The target is a host attachment protein from Phenylobacterium.

Target sequence: MELTGVTWIVTADARQARIFEERVRAGDVRELPDLRMAAAEREESHRHKVTVHNNGGSGRHGAGEHDPALETERRFMREVAEALEAGLRRKAYETLVLMAPPRALGLLRAELSPAVARAVEAADPHDRIHDHADAVREHLRDARARA

Starting minibinder: DRRRQIEVLRRHGGDSRVARELADELEKLLDDPSFLPEDAIAYVLKKNGDRALAERIARAMRPVLRPDIYRWFVRDLGID

This is the structural model for those sequences.
Amino acid sequence: MELTGVTWIVTADARQARIFEERVRAGDVRELPDLRMAAAEREESHRHKVTVHNNGGSGRHGAGEHDPALETERRFMREVAEALEAGLRRKAYETLVLMAPPRALGLLRAELSPAVARAVEAADPHDRIHDHADAVREHLRDARARA
Amino acid sequence: DRRRQIEVLRRHGGDSRVARELADELEKLLDDPSFLPEDAIAYVLKKNGDRALAERIARAMRPVLRPDIYRWFVRDLGID
């Protein structure tokens, strides 16, 4: 009988991530507040940005890589993925459920190591970042029923 | 009623060792008021793979569960 087995539930969007824990299958869901993450604020006087403004160089632009917001989001999702890798390495969880809007979910999945990706049981393509644990639990139950 | 769910496993599990062992384990877990026996039952029956047992238990669970919980239960179990 294998009701033992910790599940982590990640709620994330482009700016924040939270991790919840289901310690035993069908048991309570509670947030792990020490694992909350937030994207770094955009620097108003970014050192590279100031240097670019002061350069006397060409006004050339590169093709296809001019979205600082996307790059910031990708960097944040890498941070989230690193936290999940660390948790897996210390055996803090065995299964994983991801809850994030579609773009954030795709970026997060792309950053996961193969080991963390294999732990993903289900996904919920919605921004649940403001939900308390009770609502997260209901969404977890729905995501599992669809998987 | 959570105890009625355990009773379903005992009365309708037949000779199934899985149903009997699950009922025994649930007895120990009901001290936690946040624990959801219907989620555990669906999980174990789905993982076990005995569809006839799962369908028999689901039928017996219908009068025990609220209608919205029952709909979730059969959906999670993979029963139409």
């Amino acid at each position: 009988m294998e009701l033992t087995g910790v599940t982590w539930i990640v709620t994330a969007d482009a700016r924040q991530a939270r991790i919840f824990e289901e310690r035993v299958r069908a048991g309570d869901v509670r947030e792990l507040p020490d694992l909350r993450m937030a994207a770094a604020e955009r620097e108003e006087s970014h050192r590279h940005k100031v240097t670019v403004h002061n350069n006397g160089g060409s006004g050339r632009h590169g093709a296809g890589e001019h979205d600082p917001a996307l790059e910031t989001e990708r960097r944040f999702m890498r941070e989230v993925a690193e936290a999940l890798e660390a948790g897996l390495r210390r055996k803090a969880y065995e299964t994983l459920v991801l809850m994030a809007p579609p773009r954030a979910l795709g970026l997060l999945r792309a950053e996961l190591s193969p080991a963390v990706a294999r732990a993903v049981e289900a996904a919920d393509p919605h921004d649940r970042i403001h939900d308390h644990a009770d609502a997260v639990r209901e969404h977890l139950r729905d995501a599992r029923a669809r998987a | 009623d959570r105890r009625r769910q355990i009773e379903v496993l005992r009365r309708h599990g037949g000779d199934s060792r899985v149903a009997r062992e699950l009922a025994d384990e649930l007895e120990k877990l009901l001290d936690d008021p946040s624990f959801l026996p219907e989620d555990a039952i669906a999980y174990v029956l789905k993982k076990n793979g005995d569809r006839a047992l799962a369908e028999r238990i689901a039928r017996a669970m219908r009068p025990v569960l609220r209608p919205d919980i029952y709909r979730w239960f059969v959906r999670d179990l993979g029963i139409d």

Every structure and every effect on binding described here is a computer prediction, not a measurement.

## Design 1: Arg2→Lys

The binder's Arg2, in its first helix, has no lasting contact with the target. Predicted binding places Arg2→Lys below the starting design, which remains the current lead. Lysine keeps the charge and makes no steady contact either, so the contacts don't explain the drop.

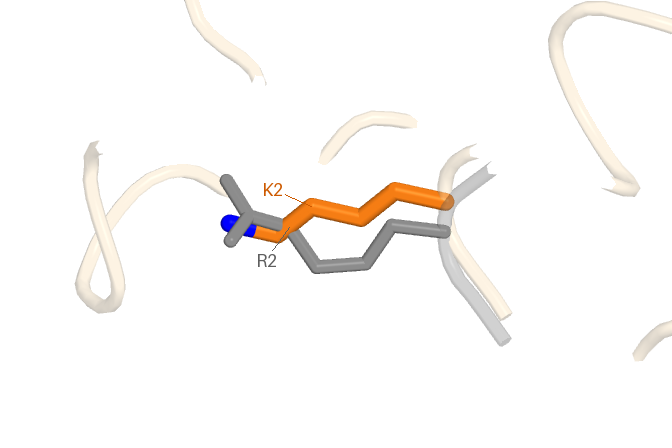
Arg2→Lys, with the old side chain gray and the new one orange; target residues, blue in these close-ups, are too distant to appear. Each close-up shows one of several predicted models, with close polar atoms joined by dashes; a bond that most other predictions lack is treated as absent in the text.

## Design 2: Glu38→Asp + Arg75→Ile

Glu38, in binder helix 3, grazes the target's Arg141, while Arg75, in helix 5, rests on target Ala145. Versus the current lead, the pair is predicted to bind worse.

Ile75 hardly reaches Ala145. Asp38 forms a salt bridge with Arg141, but the binder's Leu36, Asp39 and Trp72 each lose an interaction with that arginine, and Asp39 ends up near the like-charged target Glu22. The new bridge may cost more than it brings.

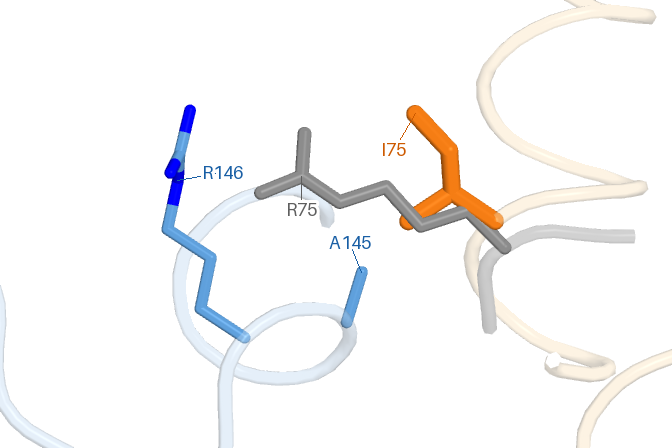
Arg75→Ile beside target Ala145 and Arg146.

## Design 3: Phe35→Leu + Trp72→Tyr + Arg75→Leu

The binder's loop residue Phe35 lies against target Ala26. Trp72 leans on target Arg141 and hydrogen-bonds to its backbone, and Arg75 meets target Ala145. This variant is predicted to lower affinity sharply. It has no reliable docked position, so the loss cannot be traced to one swap.

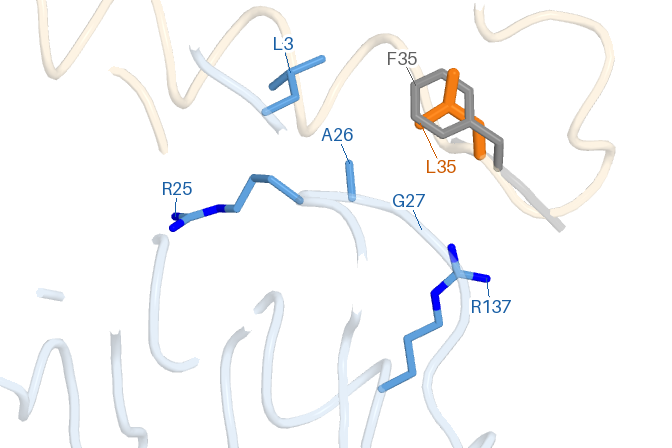
Phe35→Leu with target Leu3, Arg25, Ala26, Gly27 and Arg137.

## Design 4: Ile69→Asp + Leu77→Ala

Neither of these residues in binder helix 5 holds a steady contact with the target. The prediction puts the pair above the current lead, and both swaps carry forward.

The new residues stay clear of the target too, but the binder's Trp72 trades its hydrogen bond to target Arg141's backbone for packing against target Asp142. The helix may settle differently, though the contacts offer no firm explanation.

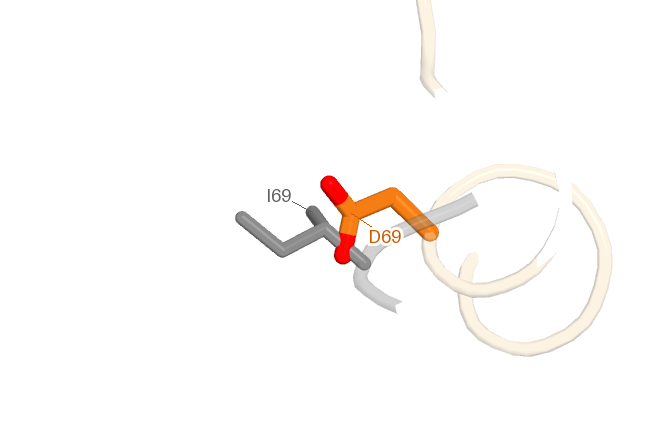
Ile69→Asp, with no target residue near enough to draw.

## Design 5: Leu29→Tyr + Arg75→Gln + Asp76→Met

Leu29, in binder helix 2, touches target Val24. Arg75 and Asp76 both sit against target Ala145, with Arg75 close to the target's positive Arg146. Versus the current lead, this design is expected to bind better, and all three swaps stay.

Each new residue keeps its predecessor's packing partner, while binder Tyr43 loses target Leu3. Glutamine removes a likely repulsion, and methionine plausibly suits alanine's methyl group better than a charged aspartate does. No swap can claim the gain alone.

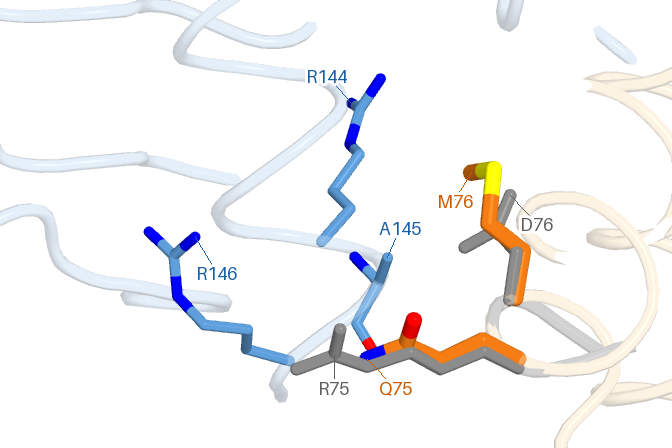
Arg75→Gln + Asp76→Met near target Arg144, Ala145 and Arg146.

## Design 6: Glu21→Val + Leu22→Ala + Val44→Thr

These binder residues gather around the target's Met1: Glu21 brushes it, and Leu22 and Val44 press against it. The variant is predicted to weaken binding.

Val21 and Ala22 only skim Met1, while Thr44 keeps its contact but brings a polar hydroxyl. A poorer hydrophobic seat for the methionine is one likely cause.

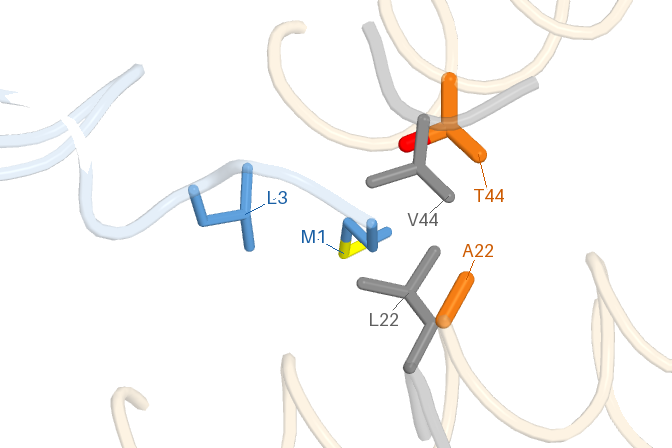
Val44→Thr + Leu22→Ala beside target Met1 and Leu3.

## Design 7: Val18→Asp + Tyr29→Leu

In binder helix 2, Val18 contacts target Met1 and Tyr29 contacts target Val24. Modelled binding for the pair falls below the current lead.

Asp18 scarcely touches Met1, and Leu29 leaves Val24 to graze target Leu3. Binder Leu22 picks up Leu3 and Trp72 picks up target Ala145, but these apparently don't make up for two weakened nonpolar contacts.

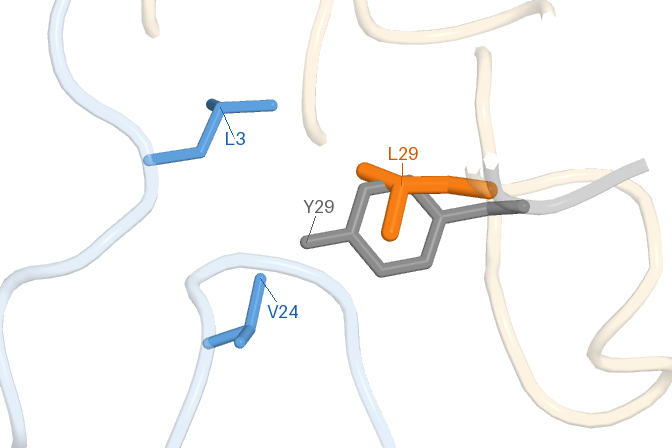
Tyr29→Leu with target Leu3 and Val24.

## Design 8: Glu25→Met + Phe35→Val + Asp39→Glu

The binder's Glu25 and Phe35 both touch target Leu3. Phe35 and Asp39 meet target Ala26, and Asp39 also forms a salt bridge with target Arg141. Versus the current lead, predicted binding is far worse.

No dependable complex emerges. Shrinking the ring or lengthening the acid could upset the fit around Ala26, but the three swaps cannot be separated.

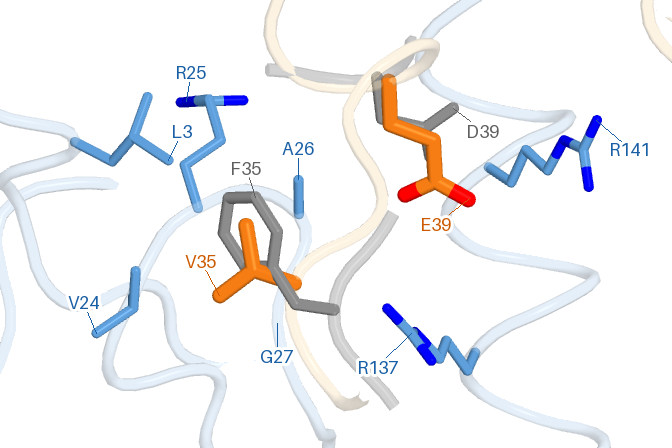
Phe35→Val + Asp39→Glu among target residues including Leu3, Ala26 and Arg141.

## Design 9: Gln75→Trp

The binder's Gln75 lies against target Ala145. Tryptophan here is predicted to reduce affinity. It keeps Ala145 and adds target Arg146, so lost contacts don't account for the result. A bulky ring may simply suit this spot less well than a flexible, polar side chain.

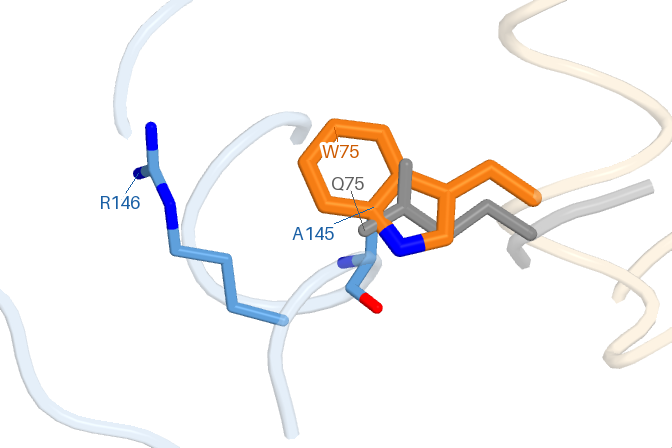
Gln75→Trp beside target Ala145 and Arg146.

## Design 10: Leu22→Asn + Tyr29→Ser + Lys46→Leu

Binder Leu22 rests on target Met1 and Tyr29 on target Val24, while Lys46 just reaches the target's last residue, Ala147. The prediction places this trio far below the current lead.

Asn22 still meets Met1, Ser29 nearly loses Val24, and Leu46 has no stable partner. Target Leu3 exchanges binder Glu25 for Leu26 and Val44, and binder Trp72 gains target Ala145. Small polar side chains probably cover Met1 and Val24 poorly.

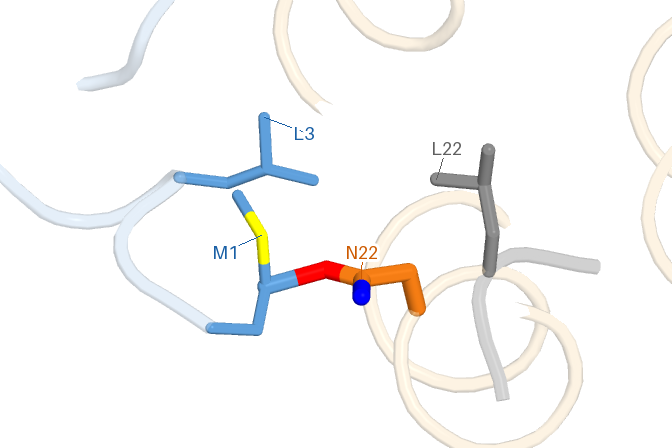
Leu22→Asn with target Met1 and Leu3.

## Design 11: Trp72→Arg

The binder's Trp72 lies across Arg141 and Asp142 on a target helix. Versus the current lead, Trp72→Arg is predicted to bind far better, and it carries forward.

Arg72 forms salt bridges with target Glu138 and Asp142, and still packs against Arg141 despite their shared charge. Binder Glu38 now pairs with Arg141, and Met76 spreads onto Arg141 and target Arg144. The likely reason is charge matching: arginine can engage two acids a helical turn apart, which a neutral ring cannot do as well.

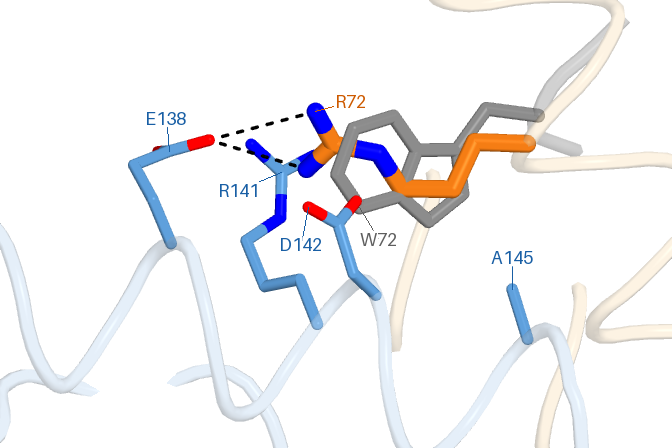
Trp72→Arg with target Glu138, Arg141, Asp142 and Ala145.

## Design 12: Phe35→Ile + Tyr43→Ala + Lys47→Gln

Binder Phe35 spans target Leu3 and Ala26, Tyr43 leans on target Arg25, and Lys47 has no regular partner. The variant is expected to lower affinity substantially.

Ile35 shifts to target Val24, Ala43 still touches Arg25, and Gln47 brushes target Glu2. Binder Ala40 also loses Leu3. Removing two aromatic rings probably leaves this patch underfilled.

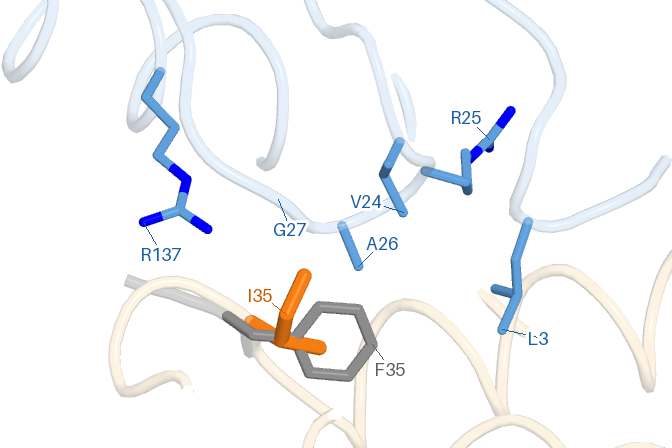
Phe35→Ile among target residues including Leu3, Val24 and Ala26.

## Design 13: Tyr43→Glu

Here only Tyr43 changes, the helix 3 residue lying along target Arg25. Computed binding comes out below the current lead.

Glu43 makes salt bridges with target Arg25 and Arg144, and binder Tyr29 gains target Leu3. However, binder Asp39 loses target Ala26 and Met76 loses Arg144. The new charge pairs seem not to repay the loss of the ring and the neighboring packing.

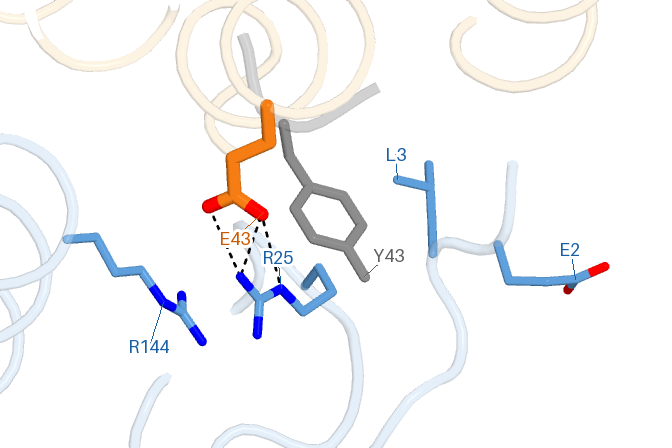
Tyr43→Glu with target Glu2, Leu3, Arg25 and Arg144.

## Design 14: Arg72→Tyr

The binder's Arg72 bridges target Glu138 and Asp142 and lies against Arg141. Versus the current lead, tyrosine is predicted to bind much worse.

Tyr72 touches and hydrogen-bonds to Asp142, but both salt bridges disappear. So do binder Glu38's bridge to Arg141 and Met76's contacts with Arg141 and target Arg144. This suggests that arginine also supports its neighbors' interactions.

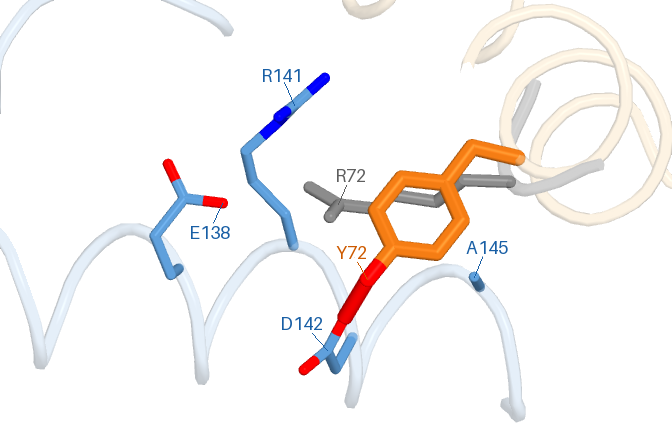
Arg72→Tyr with target Glu138, Arg141, Asp142 and Ala145.

## Design 15: Ser34→Tyr + Arg72→Tyr + Met76→His

Binder Ser34 touches target Asp28 and makes a backbone hydrogen bond to target Arg137. Arg72 pairs with target Glu138 and Asp142, and Met76 covers target Arg141, Arg144 and Ala145. The variant is predicted to weaken binding greatly.

Tyr34 preserves serine's contacts, and Tyr72 only hydrogen-bonds to Asp142. His76 hydrogen-bonds to target Arg25 but packs against Arg144 alone. Binder Glu38 loses its salt bridge, and Asp39 leaves target Ala26. Since Arg72→Tyr is costly by itself, it could explain much of the drop.

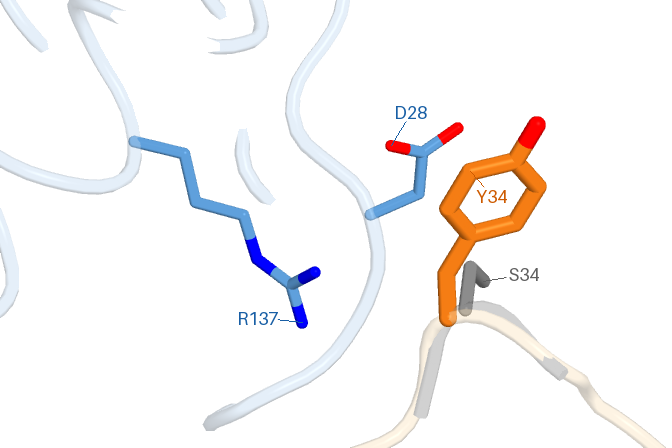
Ser34→Tyr beside target Asp28 and Arg137.

## Design 16: Leu36→Asp + Glu38→Phe + Lys46→Arg

Binder Leu36 shares a backbone hydrogen bond with target Ala26 and nestles against target Arg137 and Arg141. Glu38 pairs with Arg141, and Lys46 skims target Ala147. The prediction puts this design far below the current lead.

No trustworthy binding arrangement is found. Losing both leucine's packing and glutamate's charge at Arg141 is a plausible cause, though no swap is tested alone.

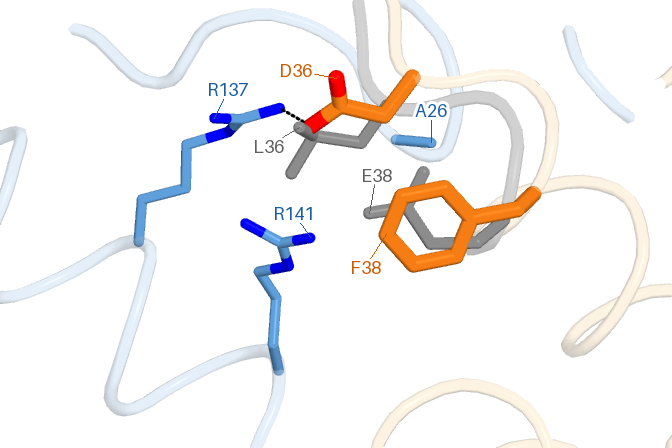
Leu36→Asp + Glu38→Phe with target Ala26, Arg137 and Arg141.

## What this target wants

Design 11 is the best overall, with a confidently modelled interface and far better predicted binding than the start. It carries Leu29→Tyr + Ile69→Asp + Trp72→Arg + Arg75→Gln + Asp76→Met + Leu77→Ala.

Final sequence: DRRRQIEVLRRHGGDSRVARELADELEKYLDDPSFLPEDAIAYVLKKNGDRALAERIARAMRPVLRPDDYRRFVQMAGID

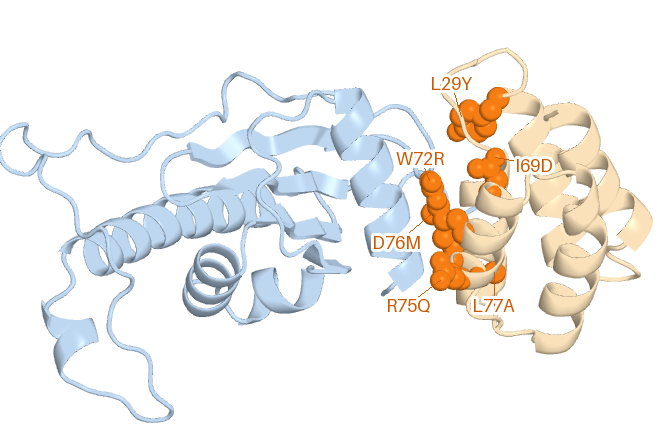
The final complex, with the target pale blue, the binder pale orange and the changed side chains as orange spheres.

The predictions most clearly favor arginine at binder position 72, facing target Glu138 and Asp142. Beside it, target Arg141 is served by the acids at binder positions 38 and 39 and by the nonpolar Leu36 and Met76. Position 75 does better with glutamine than tryptophan.

Along the target's loops, the predictions favor keeping the binder's rings: Tyr29 on Val24, Phe35 on Leu3 and Ala26, and Tyr43 on Arg25. They also favor hydrophobic side chains around target Met1. Binder Ser34 and Leu36 supply backbone hydrogen bonds to target Arg137 and Ala26. Apart from Tyr43, these preferences rest on combined swaps and are less certain.

The changes to avoid, by these predictions, are a ring at position 72, smaller or more polar residues against the target's nonpolar patch, and new salt bridges that come at the expense of existing packing.